# Minibinder edits against an archaeal nucleotidyltransferase

The target was an archaeal polymerase beta nucleotidyltransferase domain-containing protein.

Target sequence: MVEEKLKQRISHDFEFIKRQVQGIILFGSYADDSYTIRSDIDICLVAGGRSVKEIFNMFLAEAVTEKYDIKIFETLPLYMKAEILENSVIIWTDNEFELSYYLYKWRRLIEDQLIIRQKLTDEF

Starting binder sequence: NEEEEEEKEYAEMYIFYLLFKLFQLIKKLRRAIDNGEDEEEIKRIIEEIKEKAAELIIELIELLN

Computed backbone of the complex, before any changes:
Amino acid sequence: MVEEKLKQRISHDFEFIKRQVQGIILFGSYADDSYTIRSDIDICLVAGGRSVKEIFNMFLAEAVTEKYDIKIFETLPLYMKAEILENSVIIWTDNEFELSYYLYKWRRLIEDQLIIRQKLTDEF
Amino acid sequence: NEEEEEEKEYAEMYIFYLLFKLFQLIKKLRRAIDNGEDEEEIKRIIEEIKEKAAELIIELIELLN
Repeated sequence: MVEEKLKQRISHDFEFIKRQVQGIILFGSYADDSYTIRSDIDICLVAGGRSVKEIFNMFLAEAVTEKYDIKIFETLPLYMKAEILENSVIIWTDNEFELSYYLYKWRRLIEDQLIIRQKLTDEF
Repeated sequence: NEEEEEEKEYAEMYIFYLLFKLFQLIKKLRRAIDNGEDEEEIKRIIEEIKEKAAELIIELIELLN
């Protein structure tokens, strides 16, 4: 279970970008309590229908890039999208229902793609 | 088409971020050594560099396929 203090700290550190993202998600070792000696906290920003390019340019100039390993959901390879959808904690969102529906649509798409990919591998 | 071009652009942005993070970590490592930080901190930075480099290699292979 992710500590409330960590959630509050992440939310505060990412305040600068909340108006440009649909959601802020904690994933990786800090989300499932399996972290190692690594220092970086894995954060995924969800653009939804907003500008991925603006989000990218905005956080690259920020000091948060030294403390967090920041990813934009829409730019990630399929396997990483799948990992985030399976094991993550929502830190902040501007609309819980809209974010949940957006992520659900991605989950369905990914499941369909993984099934097709497995069938091709098995037939080889 | 526009969808395939957008997906390629997004993959390139992610790869650029991995490169940016690697350079950031290499500079952090250089500073830690110069400042005489302890072995545990230096070892942690090296592990982060190795992990990010592995991610970059995987993503480059995926982009070329």

All structures and binding effects here were predicted by computation, not measured in experiments.

Design 1. The edit was Y17N, in the binder's first helix, where tyrosine lay against target F56, F59 and I70 and hydrogen-bonded to D69 and the I70 backbone. With this edit, predicted binding stayed about level, and the starting design was retained. The binder took a different pose, with N17 just grazing target T75 and L76, so the tie says little about the original contacts.

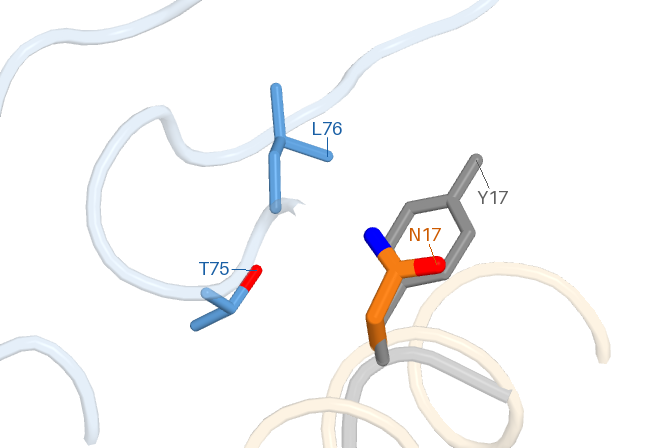
Y17N near target T75 and L76, with the old binder overlaid on the new pose (old side chain gray, new orange, target residues blue). These views use one predicted model apiece and draw its polar contacts as dashes; a bond that most other predictions lack is treated as absent in the text.

Design 2. R44Y replaced a second-helix arginine that rested against target R38. The variant was predicted to be better able to bind, and was kept. Y44 lay against target R38 and S39 and hydrogen-bonded to their backbone. A neutral ring probably suited this loop better than another positive charge.

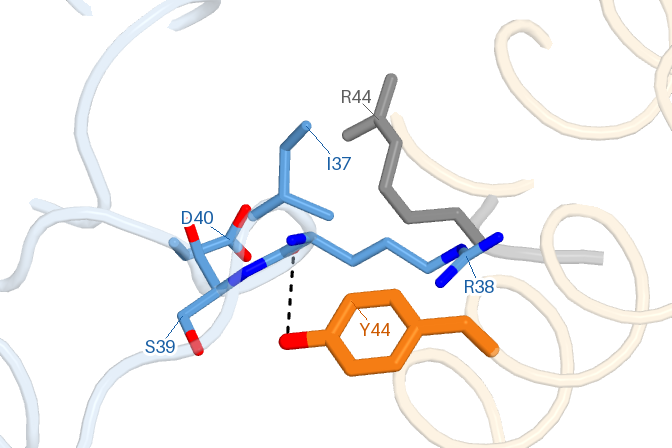
R44Y with target I37, R38, S39 and D40.

Design 3. Y17F and K21E changed the first helix. Y17 had touched target F59 and I70, while K21 met target D69 and the T65 and Y68 backbone. Introducing the pair lowered predicted binding, and it was dropped. F17 lost the hydrogen bond to target I70, and E21 paired with target K71 but sat near the negative D69. Either edit could have been responsible.

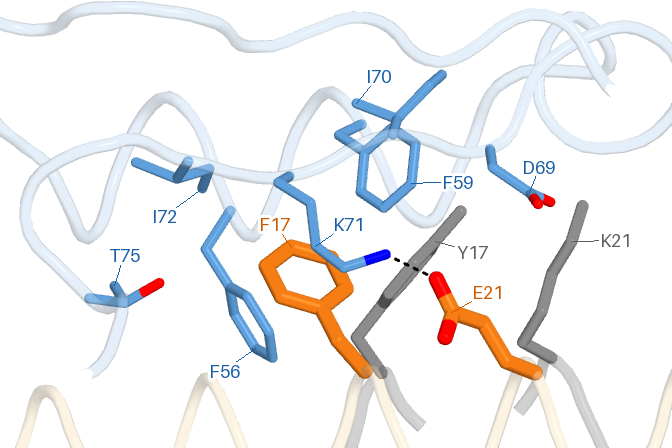
Y17F and K21E with target F59, D69, I70, K71 and neighbors.

Design 4. M13I replaced a first-helix methionine touching target V52, K53 and F56. The prediction classed it as affinity-enhancing, and it was carried forward. I13 sat against target F56 and T75, and binder Y17 regained contact with F56. The compact, branched side chain may have fitted this largely nonpolar patch better.

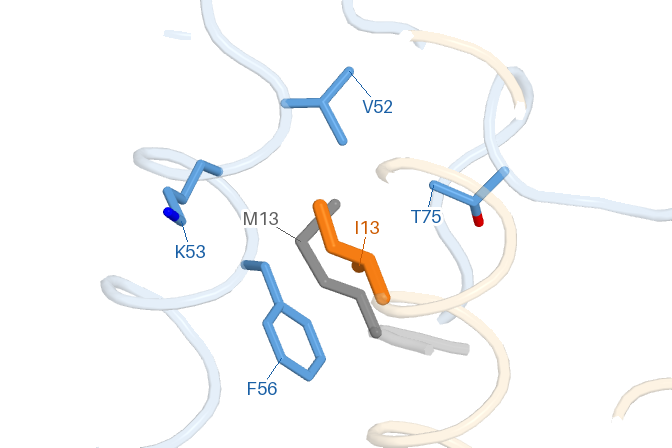
M13I with target V52, K53, F56 and T75.

Design 5. K21R replaced the lysine resting on target D69. For predicted binding, the result was rough parity with the best design so far, and the edit was not kept. R21 formed salt bridges with target D40 and D69, but binder Y44 lost its hydrogen bond to the target R38 backbone, possibly offsetting them.

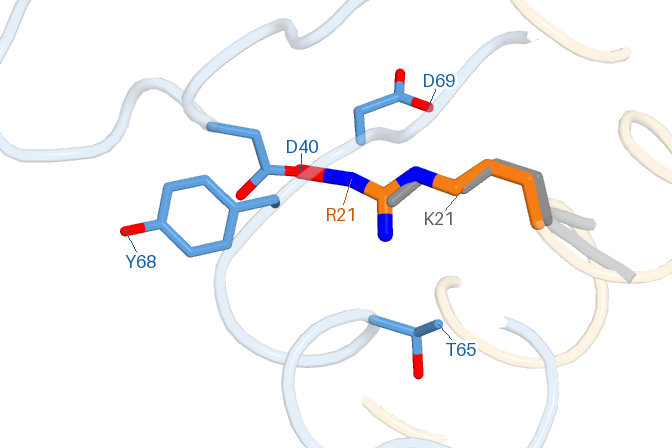
K21R with target D40, T65, Y68 and D69.

Design 6. F16N, F20Y, Q24H and K52Q came together. In the first helix, F16 had touched target F56, F20 had met L60 and T65, and Q24 had hydrogen-bonded to T65. In the second, K52 had paired with target D69. Judged against the best design so far, the set greatly diminished predicted binding and was discarded. No reliable pose emerged, so lost nonpolar and charged contacts are only a possible explanation.

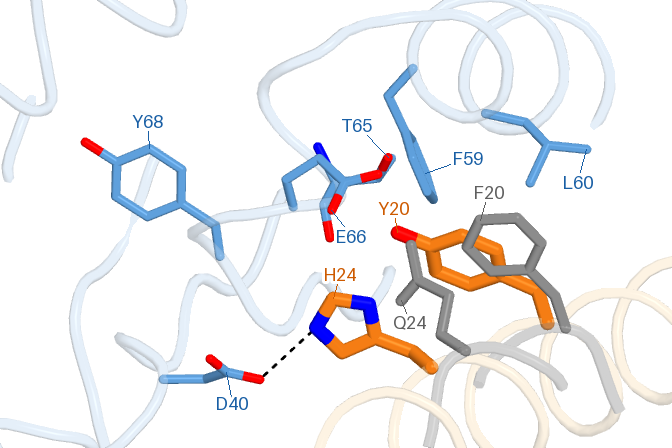
F20Y and Q24H with target F59, L60, T65, E66 and neighbors.

Design 7. Y10L replaced a first-helix tyrosine lying on target V52, E74 and T75. With leucine there, predicted binding stayed put, and the edit was set aside. L10 still reached target V52 and T75, suggesting that the ring was dispensable.

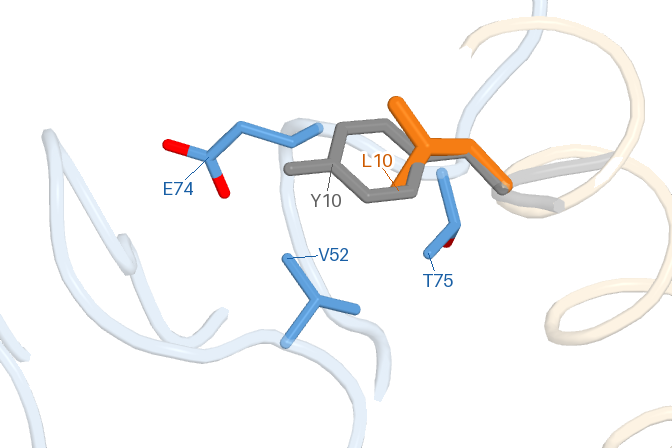
Y10L with target V52, E74 and T75.

Design 8. K21Y changed the lysine beside target D69. The variant was expected to be far less able to bind, and was dropped. Y21 still touched D69 and hydrogen-bonded to target D40, but binder Q24 lost its hold on target T65. A bulky, uncharged ring probably suited this acidic site poorly.

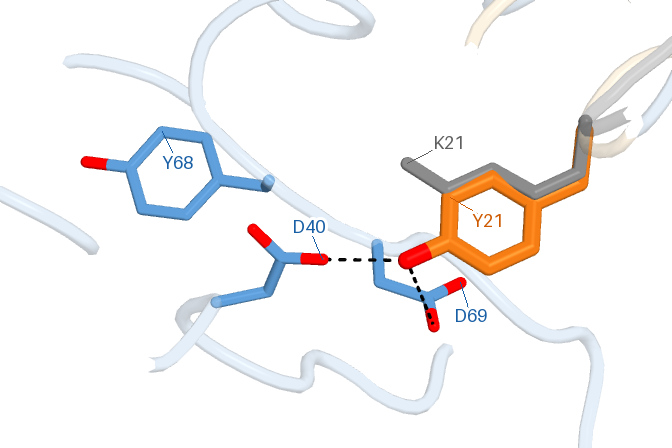
K21Y with target D40, Y68 and D69.

Design 9. I13F and E48P replaced the isoleucine on target F56 and T75 and a second-helix glutamate near target D40. Introducing them reduced modelled binding, and neither was kept. F13 touched target V52, K53 and F56, binder Y17 lost contact with F56, and P48 made no lasting contact. Proline may have disturbed the helix, or the larger ring may have crowded Y17.

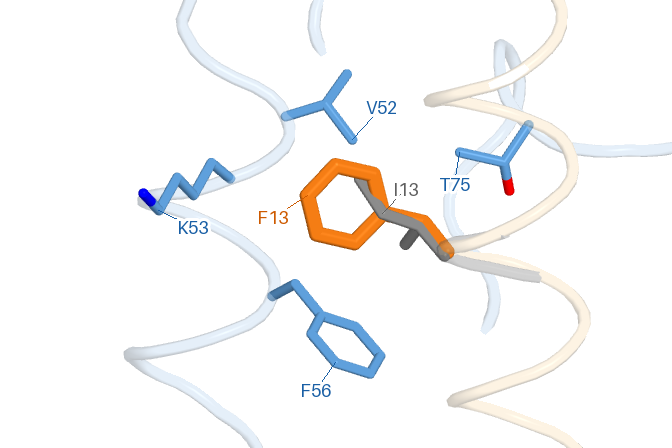
I13F with target V52, K53, F56 and T75.

Design 10. E55Y changed a second-helix glutamate that only brushed target Y79 and M80. It was computed to be roughly affinity-neutral and was not adopted. Y55 merely grazed target Y79, probably too lightly to matter.

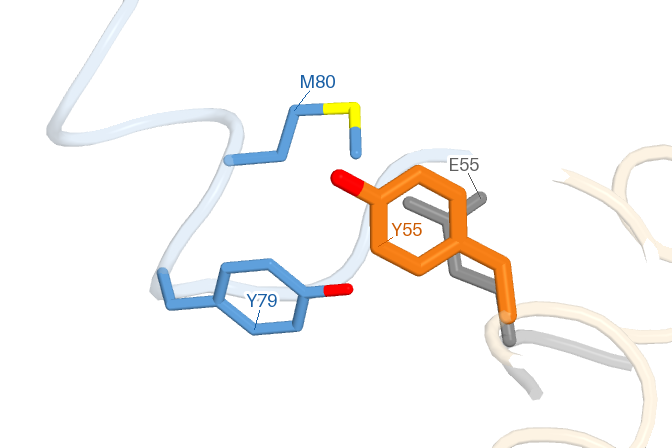
E55Y with target Y79 and M80.

Design 11. The edits were I13R, Y44R, E48Y and E55Q. On the target, I13 had touched F56 and T75, Y44 had held R38, E48 had sat near D40, and E55 had skimmed Y79 and M80. The predicted result for binding was a large loss relative to the best design so far, and the set was dropped. The binder could not be placed reliably. Arginine in a nonpolar patch and the reversal of R44Y are plausible causes, though neither was isolated here.

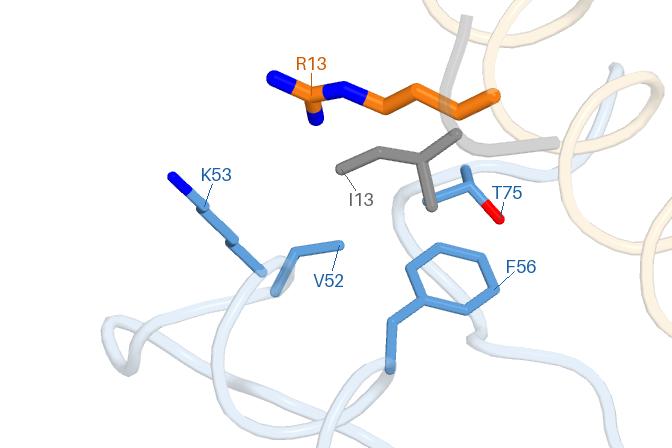
I13R with target V52, K53, F56 and T75.

Design 12. Q24V replaced a glutamine hydrogen-bonded to the side chain and backbone of target T65. Against the best design so far, it conferred weaker predicted binding and was discarded. V24 had no stable target contact, probably because valine is shorter and lacks a hydrogen-bonding side chain.

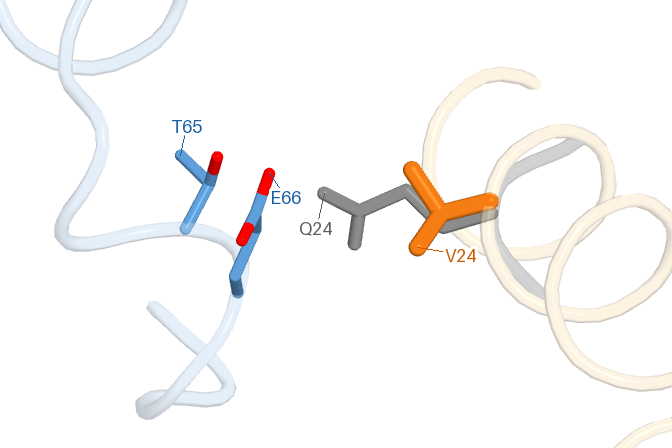
Q24V with target T65 and E66.

Design 13. Y10L, Y17Q, K28R and I58K were combined. Y10 had touched target V52, E74 and T75, and Y17 had engaged target F56, D69, I70 and K71. Binder K28 (first helix) and I58 (second) had no lasting target contacts. With these edits, predicted binding went up, and all were kept. Q17 lay against target F56, F59 and I72 and hydrogen-bonded to T75 and the I72 backbone. R28 formed a salt bridge with target D40, L10 held target V52 and T75, and K58 grazed target Y79. The new polar contacts may explain the gain, but no single edit can be credited.

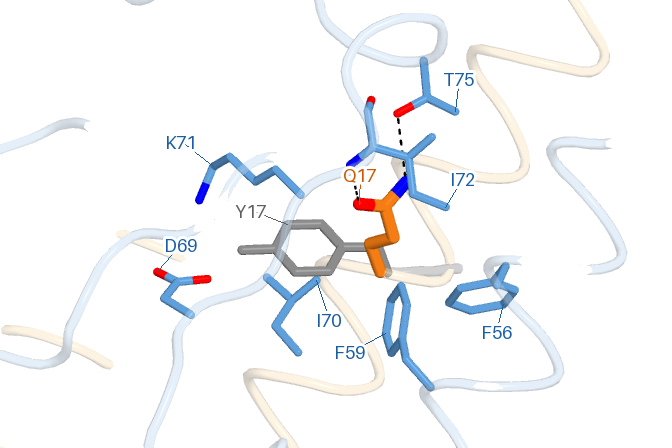
Y17Q with target F56, F59, I72, T75 and neighbors.

Design 14. F16L and K21R replaced the phenylalanine on target F56 and the lysine that now paired with target D40 and touched D69. The variant was expected to bind better, and both edits were carried forward. L16 stayed on F56, while R21 formed salt bridges with D40 and D69 and hydrogen-bonded to the target E66 and Y68 backbone. Arginine's broad charged tip may have helped, but K21R alone was neutral in design 5, so the gain probably depended on F16L or the edits kept since.

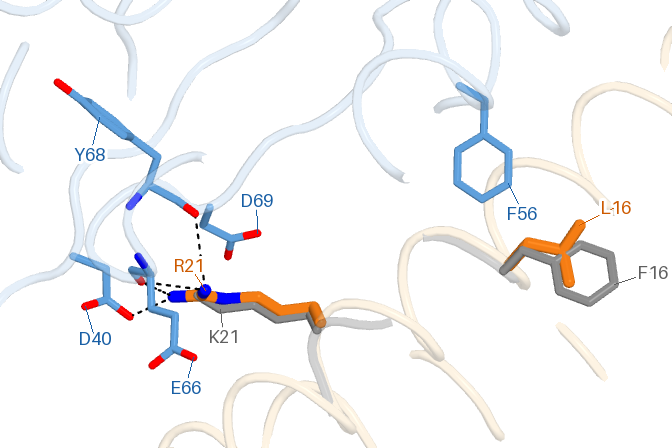
K21R and F16L with target D40, F56, E66, Y68 and D69.

Design 15. I46A shortened a second-helix residue with no persistent target contact. Introducing it left predicted binding essentially intact, and it was not kept. A46 also stayed off the target, which probably explains the tie.

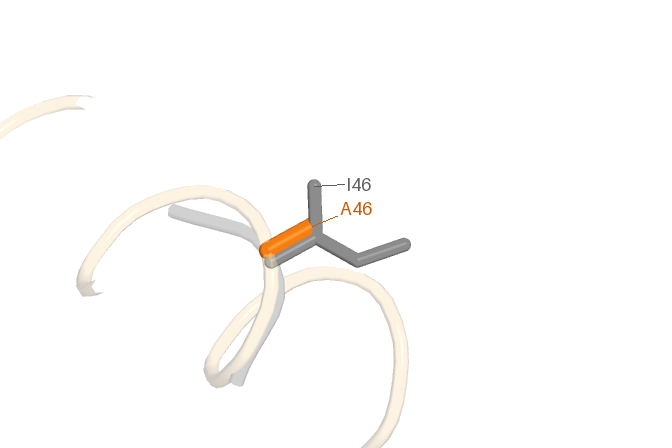
I46A, with no target residue close enough to draw.

Design 16. The edits were L10V, F20L, D38E and E41R. L10 had touched target V52 and T75, and F20 target F59 and L60. Binder D38 (connecting loop) and E41 (second helix) had both paired with target R38. The set was predicted to be affinity-reducing and was dropped. V10 lost V52 and the salt bridges to R38 disappeared, although L20 reached target F56, F59, L60 and T65. Lost charge pairing may have contributed.

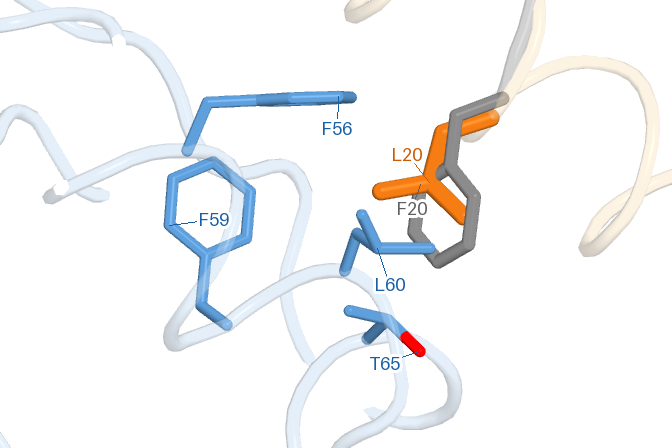
F20L with target F56, F59, L60 and T65.

Design 17. L10V, L16M, R31M and E41N came together. L10 had touched target V52 and T75, and L16 target F56. First-helix R31 had paired with target E66, and E41 with target R38. Modelled binding showed a large loss relative to the best design so far, and none was kept. V10 again lost V52, M16 stayed on F56, M31 let go of E66, and N41 only hydrogen-bonded to R38. The missing salt bridges are a likely but unisolated cause.

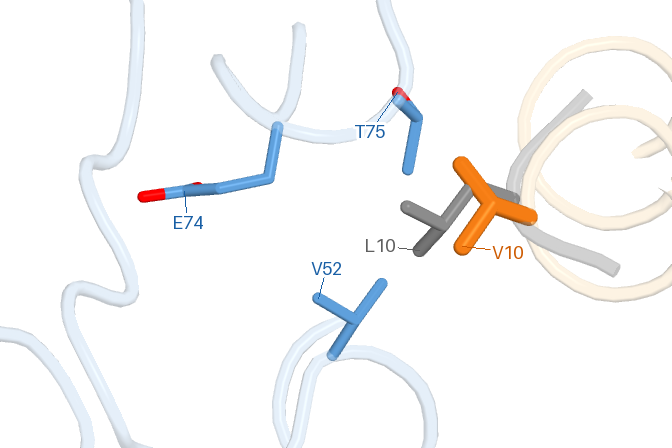
L10V with target V52, E74 and T75.

Design 14 was the best overall, with a confidently modelled interface and far better predicted binding than the start. It carried Y10L, M13I, F16L, Y17Q, K21R, K28R, R44Y and I58K.

Final binder sequence: NEEEEEEKELAEIYILQLLFRLFQLIKRLRRAIDNGEDEEEIKYIIEEIKEKAAELIKELIELLN

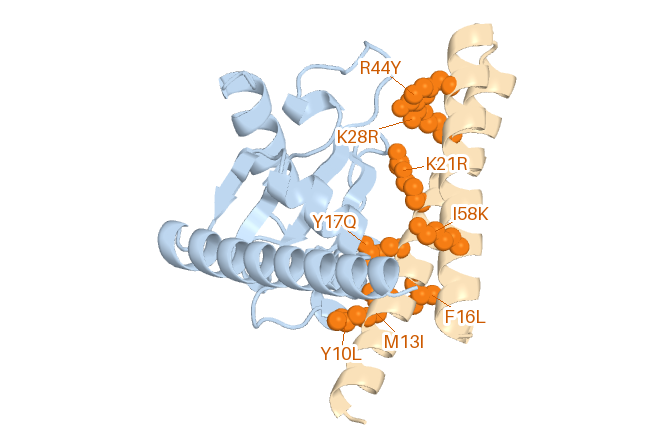
The final complex, with the target pale blue, the binder pale orange and side chains that differ from the start as orange spheres.

The predictions favor a first helix that covers target V52, F56, F59, L60 and T75 to P77 with nonpolar side chains, here binder L10, I13, Y14, L16 and F20. Isoleucine was preferred to methionine at 13, and leucine sufficed at 10 and 16. Glutamine suited position 17, offering hydrogen bonds beside this patch, though it was only tried in combination. At 24, glutamine was preferred to valine.

Around that patch, the predictions favor complementary charges: binder R21, R28 and R31 facing target D40, D69 and E66, and binder D38 and E41 facing target R38, with tyrosine at binder 44 against the same loop. They argue against tyrosine at 21 and arginine at 44. On the weaker evidence of combined edits, they also discourage an acid at 21, arginine or phenylalanine at 13, valine at 10, proline in the second helix, and giving up the outer salt bridges.